A nanobody against an ArsR-type helix-turn-helix protein

The target is an HTH arsR-type domain-containing protein from Bacillota: MDNKPNKEQIIDIFRQCIPFFNVLADENRQNIIMLLAEEEEGLNVNKITEGISLSRPAISHHLKILKQAGFVGIKKVGTENFYFLTLKSPIEKIKLLMSFIEGTCHFR

The starting binder is a nanobody, numbered sequentially along its chain: EVQLVESGGGLVQAGGSLRLFCAASGFTLSDYHTAWLRQAPGKRREWVALILLSGSTIYADSVKDRFTISRDNAKNTVSLQMNSLKPEDTAIYFCARIDSGGNQLWGQGTQVTVSS

Computed backbone of the complex, before any changes:
């Protein structure tokens, strides 16, 4: 039985993860993620703006990028949108990639 | 012993549908990621769809929106619903268990043939 992923399987999963790496590479998005990590119920944009030294439109732009990549979800409470982390799926996919790489490569 | 058995393959006309099943014995499927892979004659094995521990799914671009992977924990099975089949979907389809180290255990496969 061939129980190791081939090169094409690794490349396919890696490419599925590229958006996650691109999103995480930005310091402002890192800071937003860390702020949201302390609030299970999420924060509205006003509360995020209090914690991040950026304009409200810039924060909204970053939240859109985070949402499109699957890192944050939105729930509506009254007239306000609350943003919360949805990291489980992206992290699980990154872990899968790392397990494939580790299982087929020798490390020094 | 630990085993994966695929079923549901066959001959189908282009545009048709087919449902594949993968039954696991000797272990609990929900403790692992599960995947469907396929291999056409003269080509390398490629992944088709995965269902992860959390229930998150990954689809190859070539099958996205046409195929659906599902897991039935009570029956210890995974299935692949294949709609809008094309001749290029012709292949042997394998079910695979993927452990935390990325190691795959495969079944023997089931043939799917799509005629034009």
């Amino acid at each position: 039985m061939d129980n190791k992923p081939n090169k094409e399987q690794i490349i396919d999963i890696f490419r599925q993860c590229i958006p996650f790496f691109n999103v995480l590479a930005d310091e402002n998005r890192q800071n937003i993620i860390m702020l949201l990590a302390e609030e299970e119920e999420g924060l509205n944009v006003n509360k995020i703006t209090e914690g991040i030294s950026l304009s409200r439109p810039a924060i909204s732009h970053h939240l859109k990028i985070l949402k499109q990549a699957g890192f944050v979800g939105i729930k509506k409470v009254g007239t306000e949108n609350f943003y919360f982390l949805t990291l489980k799926s992206p992290i699980e996919k990154i872990k899968l990639l790392m397990s494939f790489i580790e299982g087929t490569c020798h490390f020094r | 012993e630990v085993q994966l058995v695929e079923s549901g393959g066959g001959l189908v006309q282009a545009g048709g549908s087919l449902r594949l099943f993968c039954a696991a014995s000797g272990f609990t499927l929900s403790d692992y990621h599960t995947a469907w892979l396929r291999q056409a004659p003269g080509k390398r094995r490629e992944w088709v769809a995965l269902i992860l521990l959390s229930g998150s799914t990954i689809y190859a671009d070539s099958v996205k929106d046409r195929f659906t992977i599902s897991r039935d924990n009570a029956k210890n099975t995974v299935s692949l619903q294949m709609n809008s089949l094309k001749p290029e979907d012709t292949a042997i389809y394998f079910c695979a268990r993927i452990d935390s180290g990325g190691n795959q255990l495969w079944g023997q496969g089931t043939q799917v043939t799509v005629s034009s």

All structures and binding effects here are predicted by computer, and none has been measured in a lab.

1. By the model's reckoning, the mutant with L to S at position 53 and N to D at position 103 is a weaker binder than the starting design. Originally, the backbone of L53 in CDR2 hydrogen-bonds to the target's E92, and N103 in CDR3 bonds to the target's K4. Aspartate might seem a natural partner for lysine, but the mutant cannot be placed reliably, so its contacts are unknown. The starting design remains the running best.

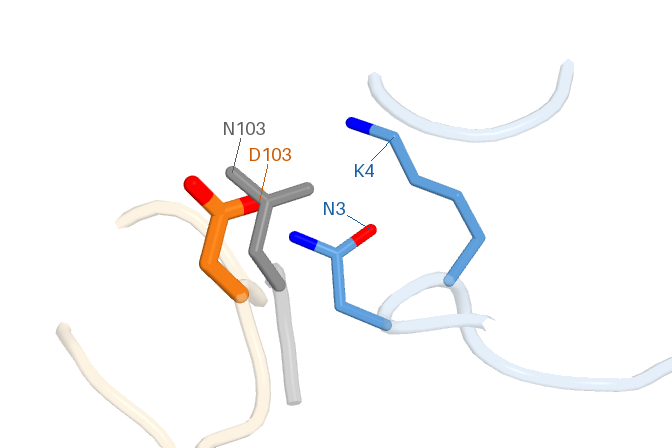
N to D at position 103 beside target residues N3 and K4, with the old side chain in gray, the new one in orange and the target in blue. Each close-up shows one of several predicted models, with close polar atoms joined by dashes; some don't hold up in repeat predictions, and the text doesn't count them.

2. Combining S to H at position 56, N to D at position 103 and L to M at position 105 seems to diminish predicted affinity. In the running best, S56 hydrogen-bonds to the target's S89, and L105 rests against the target's M1. No trustworthy complex emerges for the mutant. D103 is common to both mutants so far, which makes it a suspect without isolating its effect.

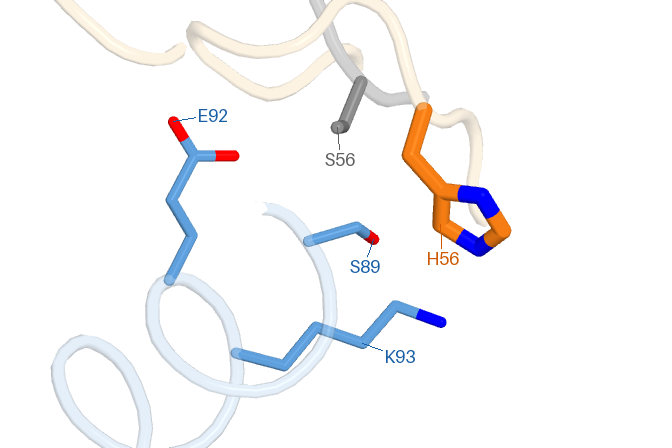
S to H at position 56, near target residues S89, E92 and K93.

3. G to L at position 102 and L to P at position 105, applied to this binder, yield a far looser predicted binder of the target. G102 only grazes the target's N3, P5, S99 and F100. Glycine allows unusual backbone turns and proline restricts them, so the pair may distort CDR3, though the mutant's placement is too uncertain to check.

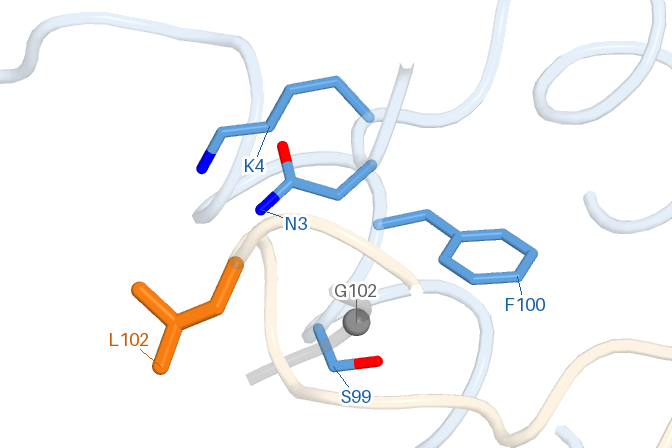
G to L at position 102, overlaid on the earlier design's pose beside target residues N3, K4, S99 and F100.

4. Modeling suggests that, with L to I at position 50, S to Y at position 54 and I to F at position 58, the binder gains affinity. All three sit in CDR2. Position 50 trades the target's I13 for L96 and F100. Y54 keeps the backbone hydrogen bond to the target's E92 and the contact with K88, but packs against E92 where serine made a further hydrogen bond. F58 retains the target's Q16 and K93 and adds I13, C17 and L96. The binder's H33 and L52 now also reach the target's L96, and S56 bonds to its E92. Fuller coverage of a hydrophobic helical patch plausibly explains the gain, though no single substitution can claim it. All three are carried forward.

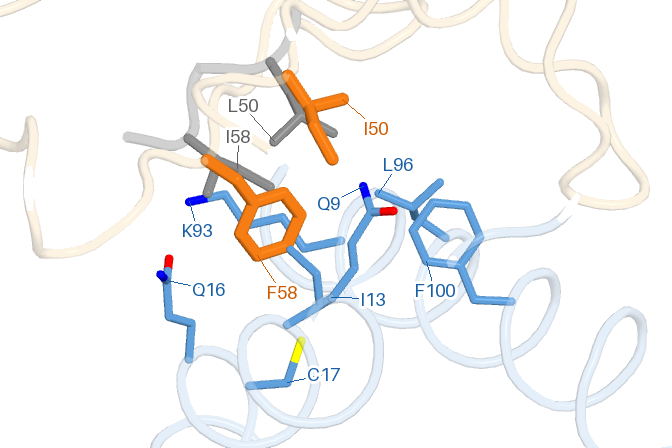
I to F at position 58 and L to I at position 50, among target residues I13, Q16, C17, K93, L96 and F100.

5. Next up are Y to D at position 54, T to L at position 57 and N to S at position 103. The predicted call is greatly reduced binding. L57 and S103 preserve the bonds to the target's K93 and K4, respectively. D54 still lies against the target's K88 and E92, but the binder's L53 and S56 each lose a hydrogen bond to E92. A likely reading is that a negative charge beside this glutamate unsettles the loop.

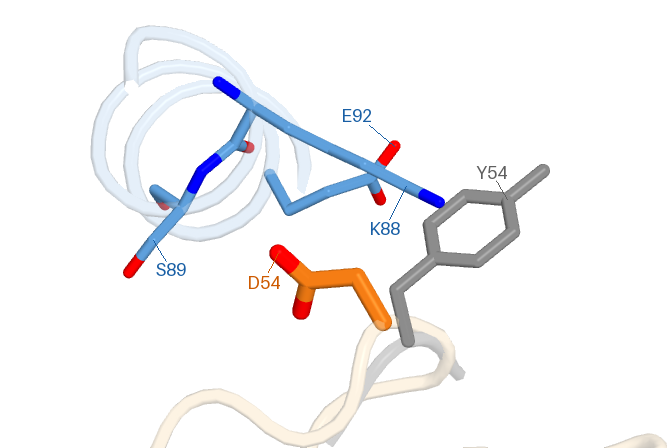
Y to D at position 54, beside target residues K88, S89 and E92.

6. As the model sees it, the mutant with L to F at position 53, Y to F at position 54 and F to K at position 58 is a much weaker binder than the running best. It has no dependable bound structure. F58 sits among the target's I13, C17 and L96 and against K93, so lysine would probably bring a charge into greasy surroundings, next to another positive residue.

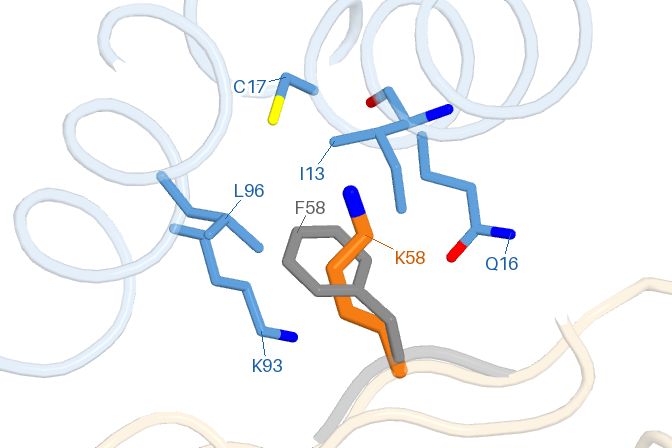
F to K at position 58, overlaid on the earlier design's pose with target residues I13, Q16, C17, K93 and L96.

7. Pairing Y to D at position 54 with I to V at position 98 seems to cut predicted affinity sharply. In CDR3, V98 still touches the target's F100, as isoleucine did. D54 stays against the target's K88 and E92, and the binder's L53 and S56 again lose hydrogen bonds to E92. The binder's D61 also ends up near the like-charged D12 of the target. Seeing the same broken bonds with different companion substitutions strengthens the case against D54.

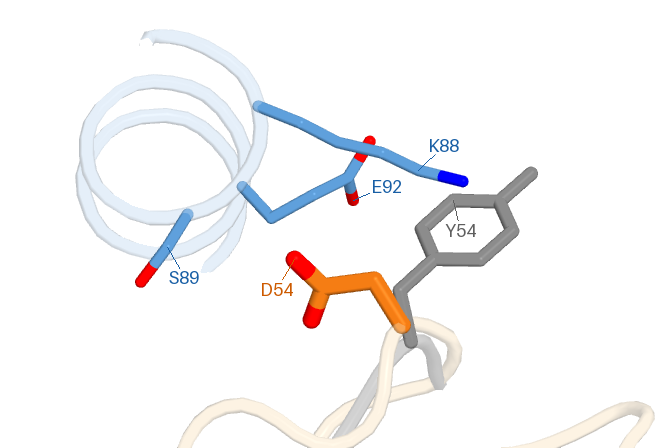
Y to D at position 54, with target residues K88, S89 and E92.

8. L to R at position 53, Y to S at position 54 and F to I at position 58 together yield what is predicted to be a far looser binder. The last two restore the starting residues, removing the rings that cover the target's K88 and E92 and its patch around I13. Lost packing is a reasonable guess, but the model cannot settle on a complex, and R53 may contribute too.

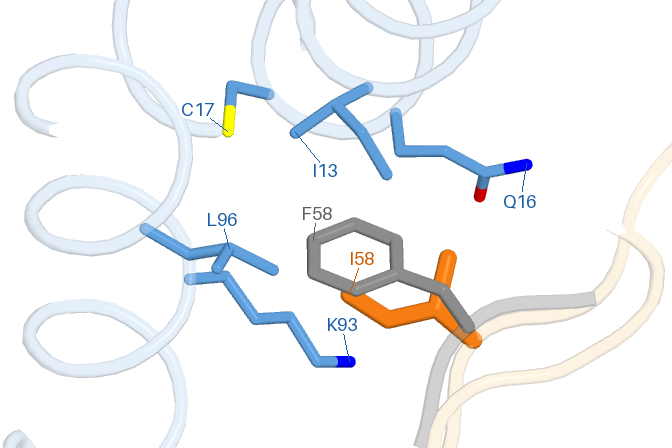
F to I at position 58, facing target residues I13, Q16, C17, K93 and L96.

9. Modeling suggests that, after I to M at position 50, L to H at position 53 and G to K at position 55, the binder loses a great deal of affinity. I50 nestles against the target's L96 and F100, while G55 only brushes its E92. The new contacts cannot be read with confidence. Methionine may fit the patch less well, or the CDR2 turn may need glycine's flexibility.

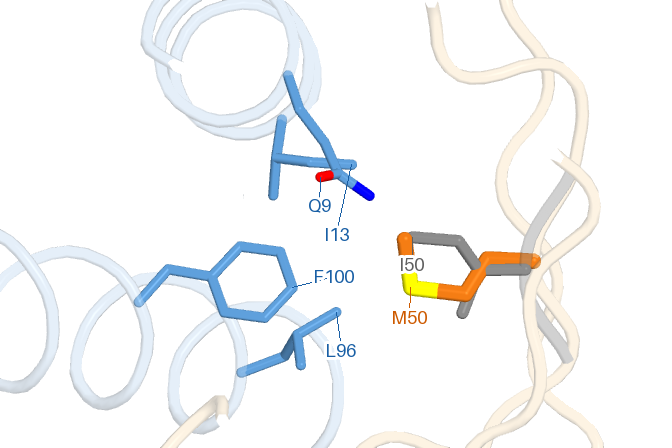
I to M at position 50, near target residues Q9, I13, L96 and F100.

10. Now consider H to R at position 33 with L to N at position 53. The prediction is much weaker binding. In CDR1, R33 keeps histidine's contact with the target's L96 and adds a hydrogen bond to its S99. However, N53 loses the backbone bond to the target's E92, and the binder's S56 and F58 slip off the target's K93 and C17, respectively. A loosened CDR2 appears to outweigh anything the arginine offers.

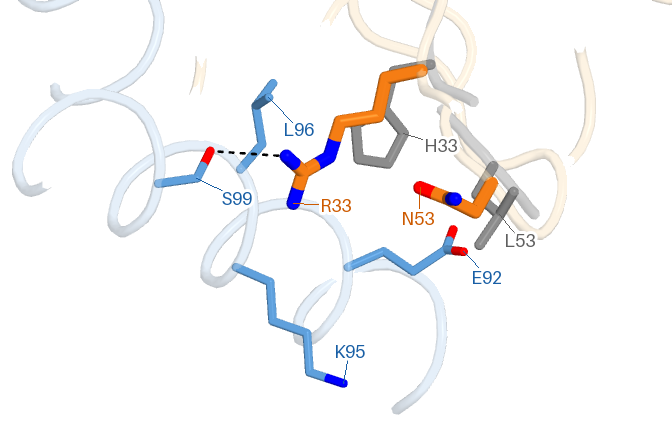
H to R at position 33 and L to N at position 53, with target residues E92, K95, L96 and S99.

11. By the model's reckoning, the mutant with G to N at position 101 and L to H at position 105 is a stronger binder than the running best. The contacts do not explain why. N101, like the glycine, only skims the target's K4, S99 and G103, and at this stage neither leucine nor histidine at 105 holds a lasting contact. Both CDR3 substitutions are carried forward.

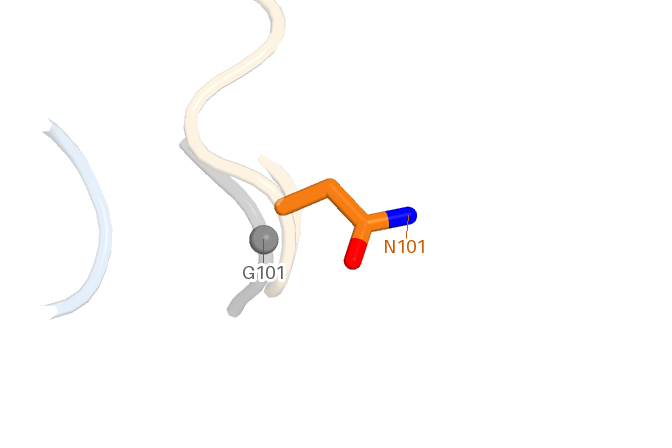
G to N at position 101, with no target residue close enough to draw.

12. L to R at position 52 plus Q to H at position 104 seems to diminish predicted affinity severely. L52 lies against the target's E92, K93 and L96. Q104 pairs backbone to backbone with the target's N3 and hydrogen-bonds to its Q9. The mutant gives no credible bound arrangement, but arginine could crowd the leucine's site and repel K93, while histidine might miss Q9.

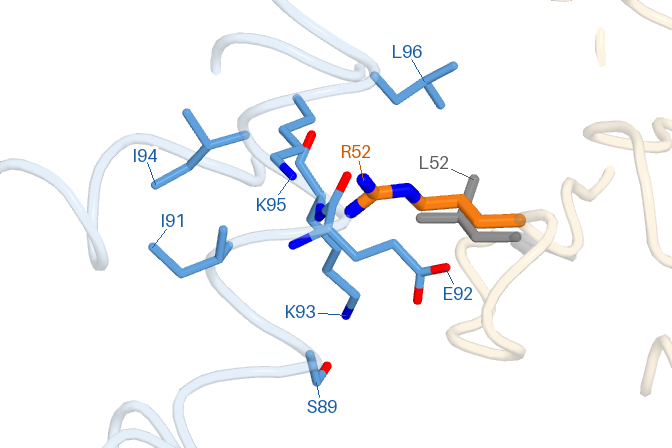
L to R at position 52, overlaid on the earlier design's pose by target residues including E92, K93, K95 and L96.

13. H to R at position 33, T to L at position 57 and N to K at position 103, applied to the running best, yield a far looser binder in the model. R33 touches the target's L96 without bonding to S99, and K103 swaps the bond to the target's K4 for packing against N3. L57 loses the backbone bond to the target's K93. The binder's I50 also leaves the target's L96 and F100, and S56 loses its bond to the target's S89. With so many losses in CDR2, L57 is a plausible cause, although it kept its backbone bond in mutant 5.

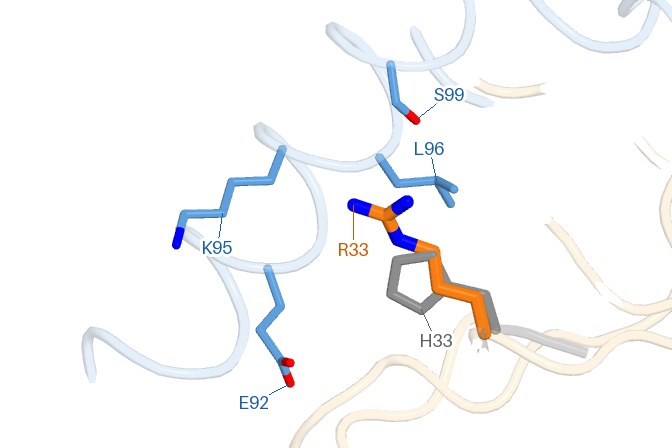
H to R at position 33, beside target residues E92, K95, L96 and S99.

14. Modeling indicates that, with I to V at position 50, S to N at position 56 and N to F at position 101, the binder loses much of its affinity. The small S56 hydrogen-bonds to the target's S89 and E92 and tucks against K93. Asparagine may be too bulky there, and valine may fall short of the target's L96 and F100. Without a reliable structure, these remain guesses, as does the role of the peripheral position 101.

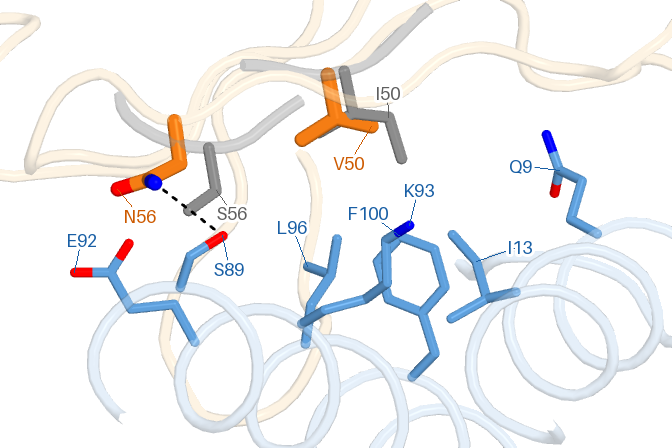
S to N at position 56 and I to V at position 50, with target residues including S89, E92, K93, L96 and F100.

15. This mutant carries L to F at position 53, N to L at position 101 and G to N at position 102. The predicted call is a steep drop in binding. Of the original residues, only L53 makes a firm contact, through its backbone to the target's E92, and the mutant's binding mode is unresolved. F53 and the loss of G102 have each featured in earlier setbacks, so altered loop shape is a possible explanation.

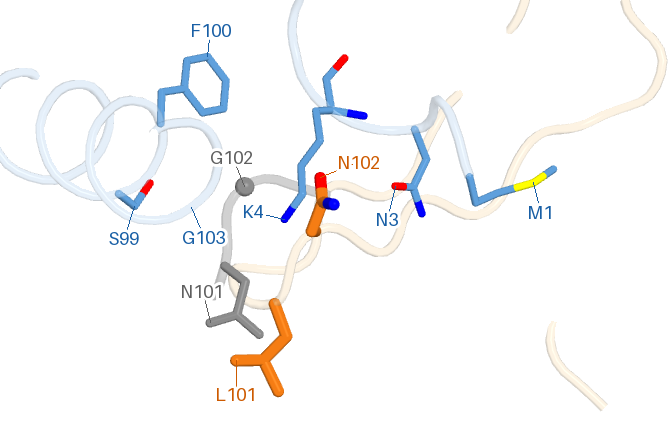
G to N at position 102 and N to L at position 101, overlaid on the earlier design's pose near target residues including N3, K4, S99 and F100.

16. In the model's estimation, the mutant with Y to S at position 32, H to R at position 33 and N to K at position 103 is a stronger binder than the running best. Position 32 makes no persistent contact before or after. R33 lies against the target's L96 and hydrogen-bonds to its S99, while K103 again trades the target's K4 for N3. Elsewhere, S56 gains packing against the target's E92, I98 reaches its L96, and Q104 adds a backbone bond to its N3. Mutant 13 shares R33 and K103, so the difference lies in keeping T57, introducing S32, or both. All three substitutions are carried forward.

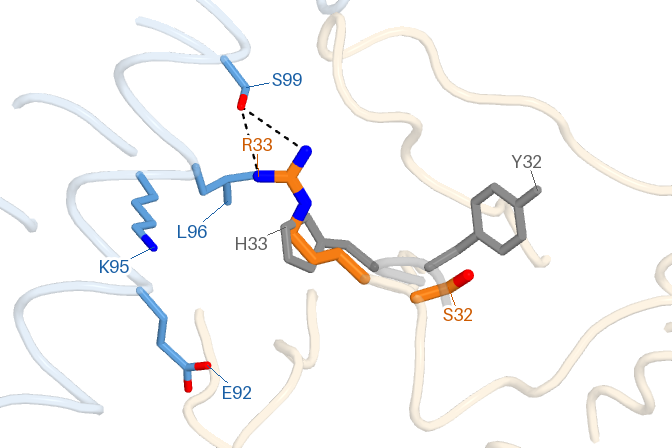
H to R at position 33 and Y to S at position 32, with target residues E92, K95, L96 and S99.

17. Y to R at position 59 with S to T at position 100 seems to leave predicted affinity about where it was. Position 59 bonds to the target's Q16 through its backbone, which arginine can equally supply, and position 100 hardly meets the target's S99 either way. A new salt bridge between the binder's R44 and the target's E8 brings no evident net benefit. The running best is unchanged.

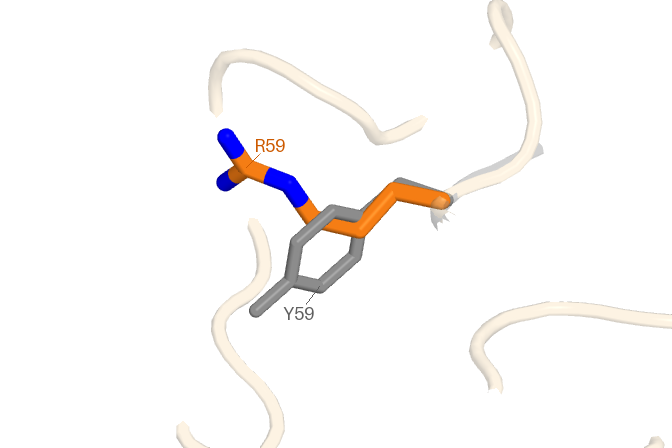
Y to R at position 59, with no target residue near enough to be shown.

18. R to H at position 33 and H to L at position 105 yield a much looser predicted binder of the target. Both restore starting residues. H33 loses the bond to the target's S99 and scarcely reaches L96, while the binder's I98 also lets go of L96 and S56 loses part of its grip on the target's E92. Position 105 has little contact in either form, so the structure points toward position 33, though the two are not tested separately. Neither is kept.

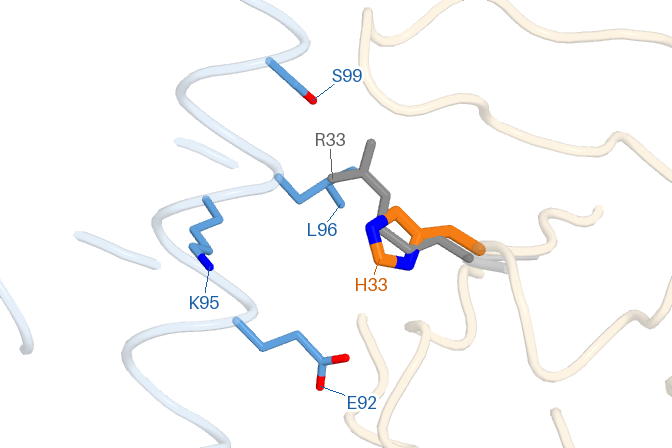
R to H at position 33, next to target residues E92, K95, L96 and S99.

The best design overall is mutant 16, which also inherits the substitutions of mutants 4 and 11. It has a confidently modeled interface and is predicted to bind far better than the start: EVQLVESGGGLVQAGGSLRLFCAASGFTLSDSRTAWLRQAPGKRREWVAIILLYGSTFYADSVKDRFTISRDNAKNTVSLQMNSLKPEDTAIYFCARIDSNGKQHWGQGTQVTVSS

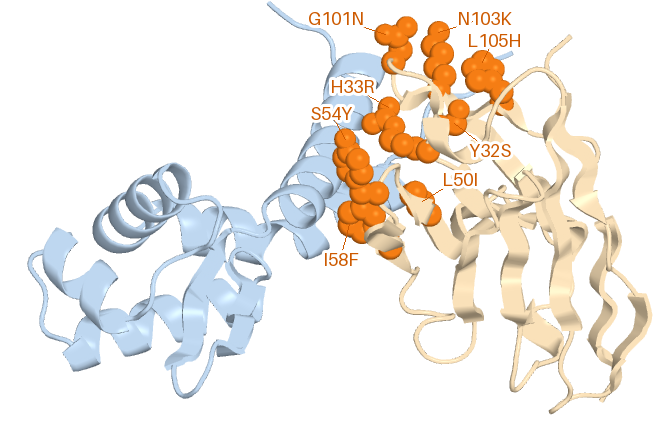
The final complex, with the target in pale blue, the binder in pale orange and the side chains that differ from the start as orange spheres.

The predictions favor a binder that covers the target's helical patch of I13, C17, L96 and F100 with hydrophobic side chains. Here those are aromatic W47 and F58 and aliphatic I50, L52 and I98. At the patch's edge, they favor arginine at 33, long enough to lie along the target's L96 and bond to S99, provided CDR2 stays seated.

Around the target's E92, the preference is for an intact hydrogen-bond network, built from the backbone of L53, an aromatic Y54 and a small, polar S56. The binder's R45, K103, Q104 and W106 hold the target's N-terminal stretch. S32, N101 and H105 arrive with predicted gains, but have no clear role in direct contact.

The predictions argue against aspartate at 54, a positive charge at 52 or 58, leucine at 57, and replacing L53 or the glycines at 55 and 102. Because every mutant combines substitutions, these are inferences from patterns. The recurring one is that a new contact elsewhere does not pay off when CDR2 loses its hold on the target's E92 or the neighboring hydrophobic patch.